The target was a type II toxin-antitoxin system PemK/MazF family toxin from unclassified Chloroflexota.

Target sequence: MPAARGTIRSVLTADRSTVGALIITNDRWNARMPSVGVIAIRRSVDPGEAPYATRLDAGSFAVAPRLVSVLAPEDADSPLGSLVSVISPAELEAVEDRLCSFLQLPGVLGPIPRQVRALYARDPYPVWGDIYLADPLIGGERKRYVVVSPNAWNSVAPTATIVRTTTATKHDHVAFPPVQRGKAHACCGEATSVPRNALRLASRDRPIPSTLTLGDMVSIARGIATTHQLGDAVRRAGVETL

Starting minibinder (70 residues): MSYKDKKYEDWTEEDEDEFFKDEEEYWLKNKDKLLILTKKTFKKALKEYKKDPNSKYKNLYEIIKFLFMS

A model of the two together, with the target as the first chain:
């Protein structure tokens, strides 16, 4: 059976602080891709996470900054296990709103796209739209990732949310939009959170990272909204701000 | 005619199926280079981090710890 959006599954090695993981990628992605996007379901919320957390009826929290890509539960090697629960449509809508807000989708996808590229901060941090390398899980070549979490998060939090870019040709330009004038594609259904200290500059000779254009970031925001089924949340936030 | 020769809006269900089959093949060839969590990578990261906190599995361990542990 394909993974179903809005279901919470157990996580094989989670301690008691984590109830499970909520599948948030759309069902079309879940039926066809080897991976699914999930949000950690936690018994408590760190203070910095509170604006992006959704309290569920069961008393646990869906924590949008804890978004991760995992092997789909149909695979025997998946860290996802048994069905724990199915959240209500109202709960799922609230989770969508927090994830949409965390990723700044209404501002990026609005009539006049904008993002404050950098906030004033004493220490360097991974800036929205910048490209970093992250070490691979099991050896091999480092891959390029773009930061998609907001600078209000990036400047103070221990993590950032990133999306892989690839030079491999991708023909689905909605879920894998071309970036960098078509030289690469962003893999929007594979958004994941990482410790900020896992990010490396691409060039030792330049102390600042390469940066995607605002147009590229709009394309990525649209791809994330599509693959995570956040279109209604974007519309709700746009109506609320008018 | 394959999905590669068509605009995305013109894809049939068969075109979409073919595309995702190719994506699965790409994924299988490249999975050890991706930040996608598996049971095997969970276990490997926990084991290797215990041996050497600065190993190439540090980032994976930190992801697991952040997302699913205290």
């Amino acid at each position: 059976m394909p993974a179903a959006r809005g279901t919470i599954r157990s996580v094989l090695t989670a301690d008691r602080s984590t109830v499970g993981a909520l599948i948030i990628t759309n069902d079309r992605w879940n039926a066809r891709m080897p991976s699914v996007g999930v949000i950690a379901i936690r018994r408590s919320v760190d203070p910095g996470e509170a604006p992006y957390a959704t309290r569920l009826d069961a008393g646990s929290f869906a924590v949008a900054p804890r978004l991760v890509s995992v092997l789909a539960p149909e695979d025997a090697d998946s860290p996802l296990g048994s069905l724990v629960s199915v959240i209500s449509p109202a709960e799922l809508e609230a989770v969508e709103d927090r994830l949409c807000s965390f990723l700044q989708l209404p501002g990026v996808l609005g009539p006049i796209p904008r993002q404050v590229r950098a906030l004033y901060a004493r220490d360097p941090y991974p800036v929205w739209g910048d490209i970093y390398l992250a070490d691979p899980l099991i050896g091999g070549e480092r891959k390029r990732y773009v930061v998609v979490s907001p600078n209000a998060w990036n400047s103070v939090a221990p993590t950032a949310t990133i999306v892989r870019t690839t030079t491999a040709t991708k023909h689905d330009h909605v879920a894998f939009p071309p970036v960098q004038r078509g030289k690469a594609h962003a893999c929007c259904g594979e958004a994941t959170s990482v410790p900020r200290n896992a990010l490396r500059l691409a060039s030792r000779d330049r102390p600042i990272p390469s940066t995607l254009t605002l147009g590229d970031m709009v394309s990525i925001a649209r791809g994330i909204a599509t693959t995570h089924q956040l279109g209604d949340a974007v519309r709700r936030a746009g109506v609320e701000t008018l | 005619m394959s999905y590669k020769d068509k605009k995305y809006e013109d894809w049939t269900e068969e075109d979409e199926d073919e595309f995702f089959k190719d994506e699965e093949e790409y994924w299988l060839k490249n999975k050890d280079k991706l930040l996608i969590l598996t049971k095997k990578t969970f276990k490997k990261a926990l084991k290797e981090y215990k041996k050497d906190p600065n190993s190439k599995y540090k980032n994976l361990y930190e992801i697991i710890k952040f997302l699913f542990m205290s």

All structures and binding effects described here were computed, and none was measured.

The first mutant carried E23R, in helix 1 of the binder, where Glu23 lay against target Met33 and formed a salt bridge with target Lys170. It underperformed the starting design in silico, leaving that design as the incumbent. The mutant could not be placed reliably on the target, so the contacts of Arg23 were unknown. Reversing the charge probably replaced an attraction to Lys170 with a repulsion.

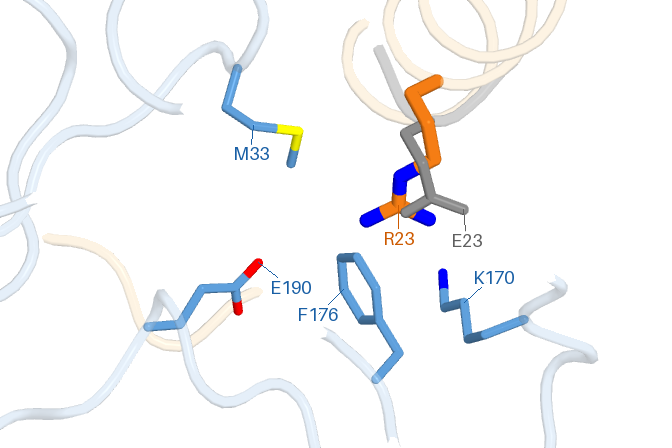
E23R laid onto the starting pose, with the old side chain in gray, the new one in orange and target Met33, Lys170, Phe176 and Glu190 in blue. Each close-up shows one of several predicted models, with close polar atoms joined by dashes; some don't hold up in repeat predictions, and the text doesn't count them.

F42H altered helix 2, where binder Phe42 rested on target Val11, Thr13 and Pro79. Computed binding was essentially unchanged, and the substitution was not kept. His42 still touched Thr13 and Pro79 and added a hydrogen bond to Thr13, but lost Val11. The new polar interaction may have offset a loss of nonpolar packing.

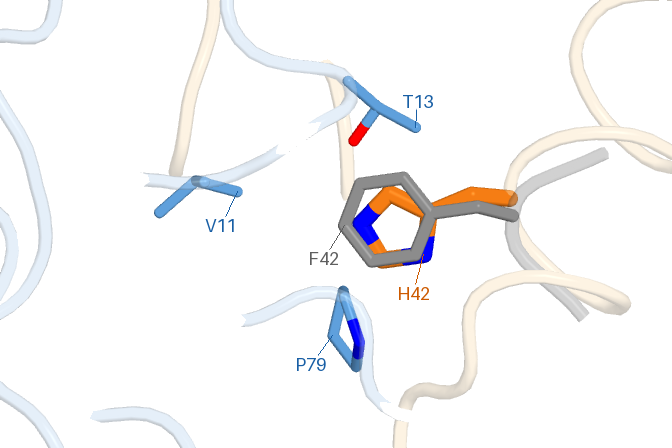
F42H with target Val11, Thr13 and Pro79.

T41G removed the side chain of the neighboring binder residue, Thr41, which touched target Ile138. The calculation showed no real preference, so the starting design remained the incumbent. Gly41 made no persistent contact, while binder Leu35 gained packing against target Pro136 and binder Lys40 against target Asp77. Either the threonine contributed little or these gains compensated for it.

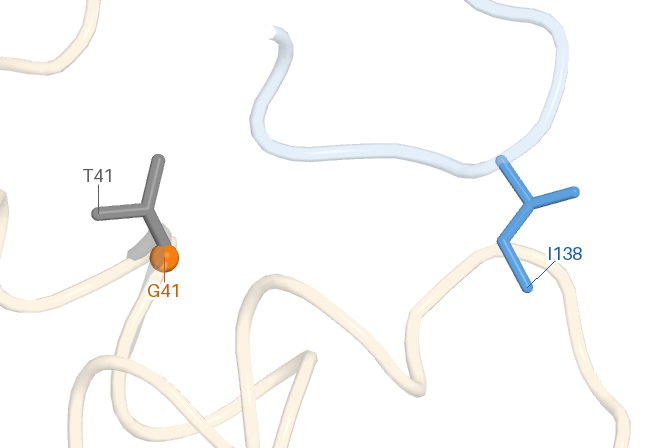
T41G beside target Ile138.

T38R fell in the loop between binder helices 1 and 2, where Thr38 leaned on target Leu71 and hydrogen-bonded to target Asp77. The substitution was predicted to weaken binding and was dropped. No dependable model of the complex emerged. Although arginine can pair with aspartate, its long side chain may not have fitted a site where the compact threonine served both a polar and a nonpolar neighbor.

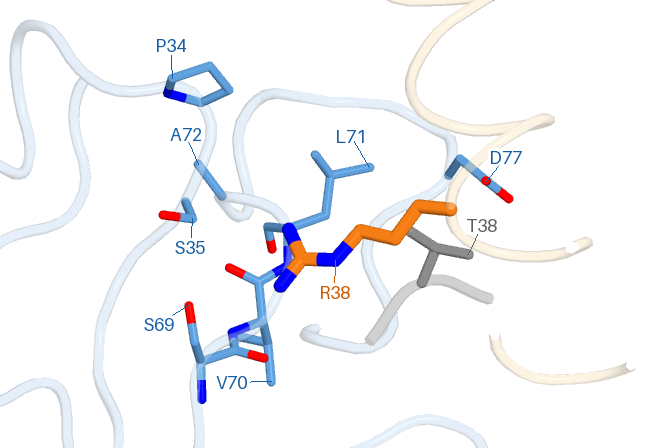
T38R laid onto the starting pose, among target residues including Pro34, Ser69, Leu71 and Asp77.

W27V replaced a bulky helix 1 residue, Trp27, which contacted target Pro34 and Leu71. Predicted affinity was far higher, and this mutant became the incumbent. Val27 retained only the Pro34 contact, but earlier in the helix binder Phe19 gained target Lys170 and binder Phe20 gained target Asp172. Removing the indole may have let the helix settle more favorably, even though binder Glu16 also came near the like-charged Asp172.

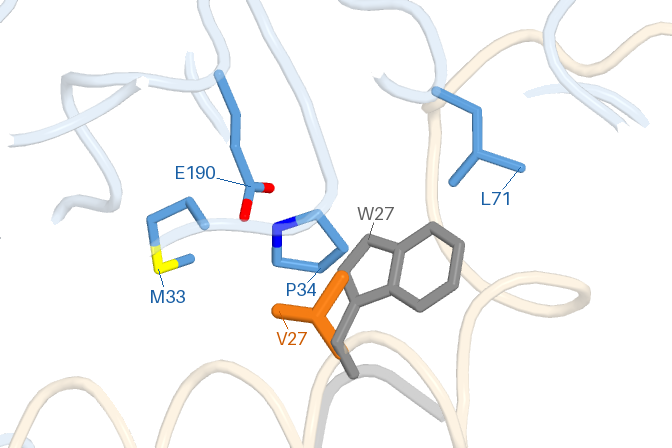
W27V with target Met33, Pro34, Leu71 and Glu190.

On the W27V background, E24N changed binder Glu24, a helix 1 residue lying against target Pro34. The mutant performed about as well as the incumbent in silico and was not retained. Asn24 kept that contact and formed a hydrogen bond to the backbone of target Arg32. Such a bond may bring little net gain when it displaces bonds to water.

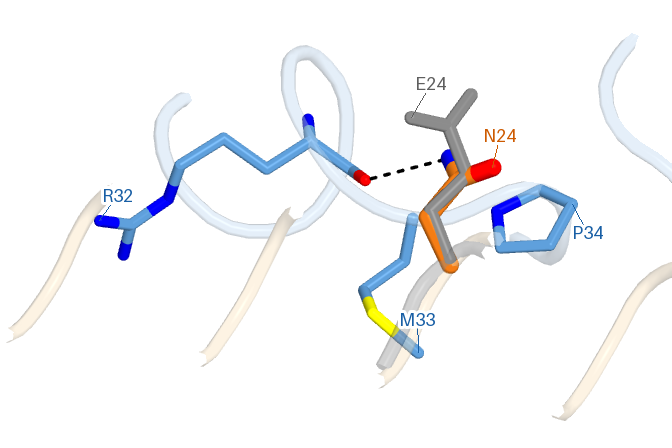
E24N near target Arg32, Met33 and Pro34.

L37W enlarged binder Leu37, a loop residue whose side chain met target Val68 and Val70 and whose backbone paired with that of target Ser69 and Leu71. Computed binding went down, so leucine stayed. Trp37 preserved all of these interactions, but binder Phe42 lost target Val11 and Pro79, and binder Leu35 lost target Thr192. The larger ring probably disturbed its neighbors, at a cost that new contacts near the binder's C terminus did not repay.

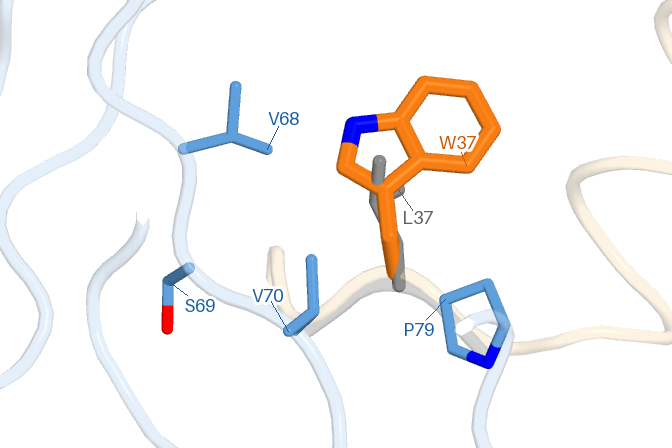
L37W with target Val68, Ser69, Val70 and Pro79.

L60I exchanged one isomer for another in helix 3, where Leu60 had no consistent target contact in the incumbent. Predicted affinity stayed about level, and the substitution was set aside. Ile60 did touch target Leu137, but this additional packing was apparently too modest to matter.

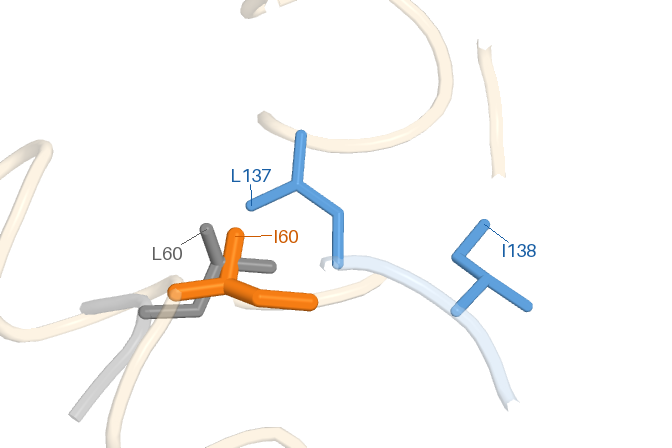
L60I beside target Leu137 and Ile138.

E24W put a large aromatic residue in place of binder Glu24, whose only partner was target Pro34. It was neither favored nor disfavored by the calculation, and W27V remained the incumbent. Trp24 spread across target Arg32, Met33 and Pro34, while binder Ile36 lost its contact with target Leu71. The gain at one site may have been cancelled by the loss at the other.

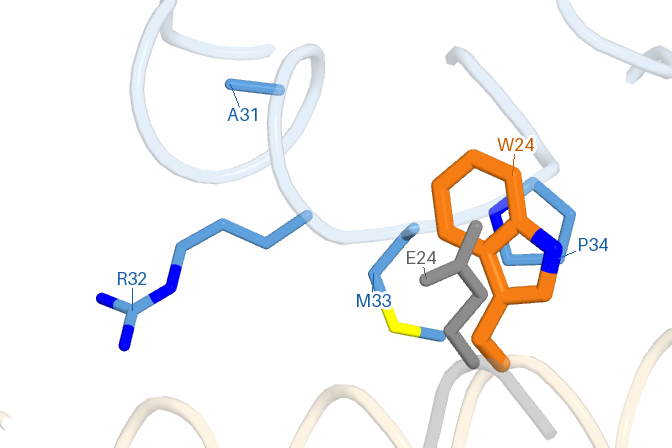
E24W with target Ala31, Arg32, Met33 and Pro34.

F19Y added a hydroxyl to binder Phe19, in helix 1, whose ring sat among target Lys170, His171, Asp172 and Phe176. The mutant underperformed the incumbent by a wide margin in silico and was discarded. Tyr19 hydrogen-bonded to the His171 backbone and still touched His171 and Asp172, but no longer reached Lys170 or Phe176. Binder Lys4, Tyr8 and Trp11 also lost contacts with this target loop. Accommodating the hydroxyl probably shifted the ring and loosened the surrounding packing.

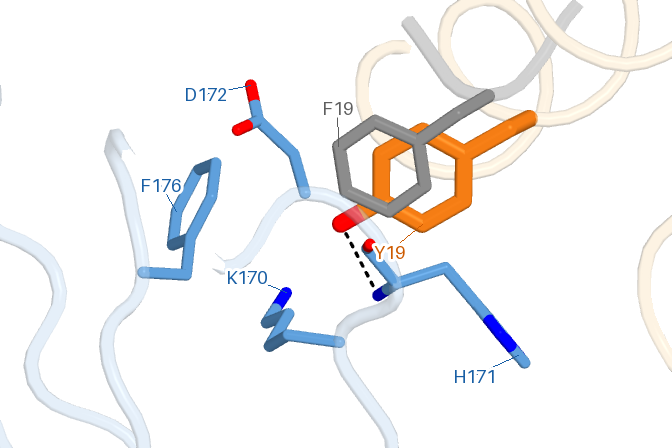
F19Y among target Lys170, His171, Asp172 and Phe176.

E24Q neutralized binder Glu24, next to target Pro34, while preserving its length. Computed binding hardly moved, and the incumbent stood. Gln24 made the same contact, and at a distance binder Phe66 traded packing against target Arg66 for target Pro195. The negative charge at position 24 therefore seemed to be neither an asset nor a liability.

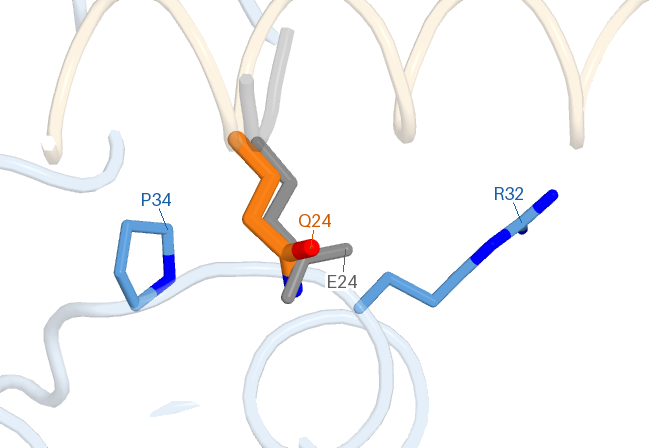
E24Q near target Arg32 and Pro34.

E16G deleted the side chain of binder Glu16, in helix 1, which formed salt bridges with target Arg28 and Arg32 and lay against the latter, but was also close to target Asp172. No appreciable change in binding was predicted, and glutamate was retained. Gly16 made only a backbone hydrogen bond to Arg32. That bond, together with relief of the repulsion from Asp172, may have balanced the lost salt bridges.

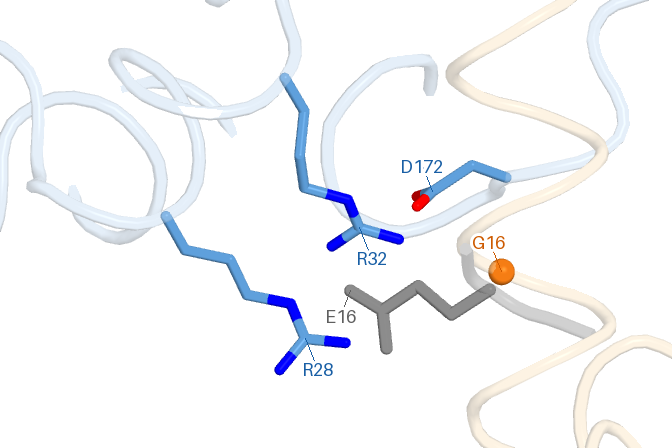
E16G with target Arg28, Arg32 and Asp172.

E24S placed a small polar side chain where binder Glu24 had contacted target Pro34. The substitution was predicted to strengthen binding, making E24S+W27V the incumbent. Ser24 only grazed target Arg32, Met33 and Pro34, and the binder's N-terminal segment rearranged. Its Lys4 moved from target His171 to Lys170, its Tyr8 moved from target Asp172 and Val174 to His173, and the backbone of its Lys6 bonded to His171. Because asparagine, glutamine and tryptophan had also removed the charge without effect, small size was the likelier cause, although the local contacts did not explain the gain.

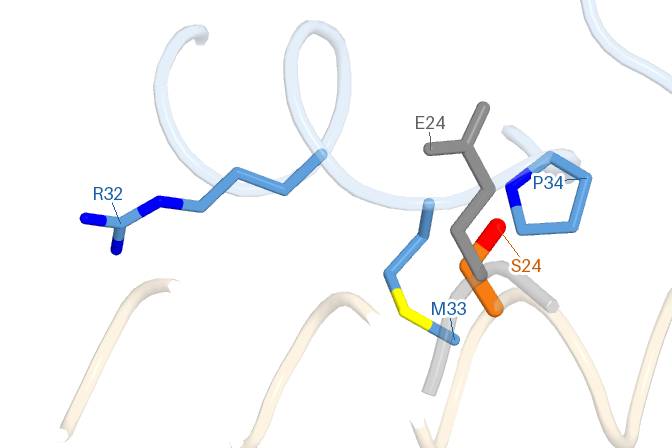
E24S near target Arg32, Met33 and Pro34.

In this double mutant, F42V shortened binder Phe42, which now touched target Val11, Leu12 and Pro79. Predicted affinity was similar to that of the incumbent, and valine was not adopted. Val42 contacted Leu12 alone. As with histidine earlier, the tolerance suggested that the phenyl ring itself contributed little.

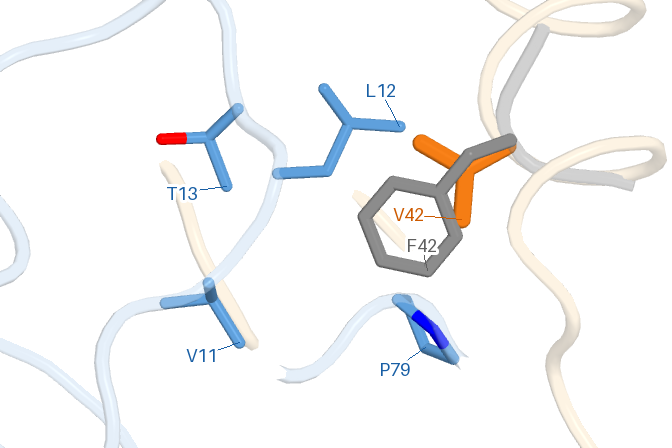
F42V with target Val11, Leu12, Thr13 and Pro79.

F42M replaced the same ring, lying against target Val11, Leu12 and Pro79, with an unbranched nonpolar side chain. Computed binding went up, and the substitution was kept. Met42 packed against target Thr13 and Pro79. Elsewhere, binder Asp32 gained a backbone-to-backbone hydrogen bond with target Ile138, and binder Leu35 and Phe66 reached target Thr192 and Pro65, respectively, while binder Phe68 lost target Val68 and binder Met69 lost target Arg42. Flexible methionine may have fitted this patch better than a rigid ring or the short valine, though the distant changes could also have contributed.

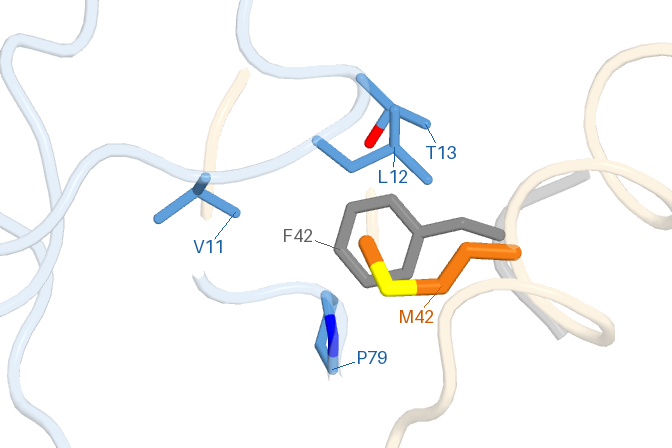
F42M with target Val11, Leu12, Thr13 and Pro79.

The best design of the series was E24S+W27V+F42M, which far outperformed the starting design in silico and had a confidently modelled interface.

Final sequence: MSYKDKKYEDWTEEDEDEFFKDESEYVLKNKDKLLILTKKTMKKALKEYKKDPNSKYKNLYEIIKFLFMS

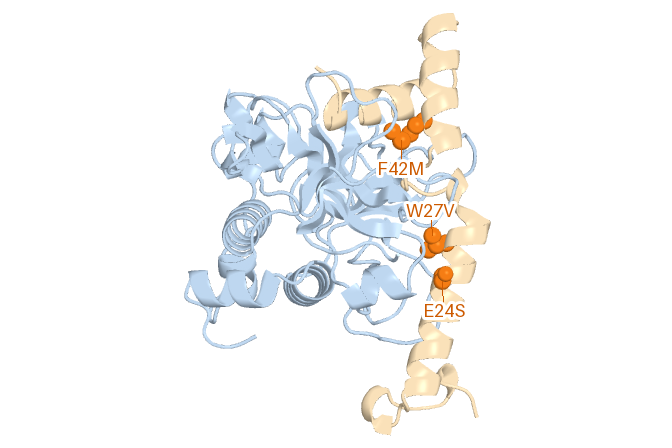
The whole final complex, with the target in pale blue, the binder in pale orange and the E24S+W27V+F42M side chains as orange spheres.

Overall, the predictions favored a binder with closely fitted nonpolar side chains and no excess bulk. In helix 1, they preferred phenylalanine to tyrosine at position 19, against target His171 and Phe176, and glutamate to arginine at 23, where the final model showed a hydrogen bond to target Thr169 in place of the initial salt bridge. Near target Pro34 they favored small residues, serine at binder position 24 and valine at 27. In the following loop, which paired with the backbone of target Ser69 and Leu71, they favored leucine at 37 and threonine at 38. Methionine did best at binder position 42, against target Thr13 and Pro79. Binder Phe20, Leu35, Ile36, Ile63, Phe66, Leu67 and Phe68 supplied further modelled packing but were not varied, whereas positions 16, 41 and 60 each tolerated the one substitution tried. The changes to avoid, by these calculations, were a ring hydroxyl at 19, a charge reversal at 23 and large side chains at 27, 37 or 38. An extra hydrogen bond or a broader contact was not by itself enough to raise predicted affinity.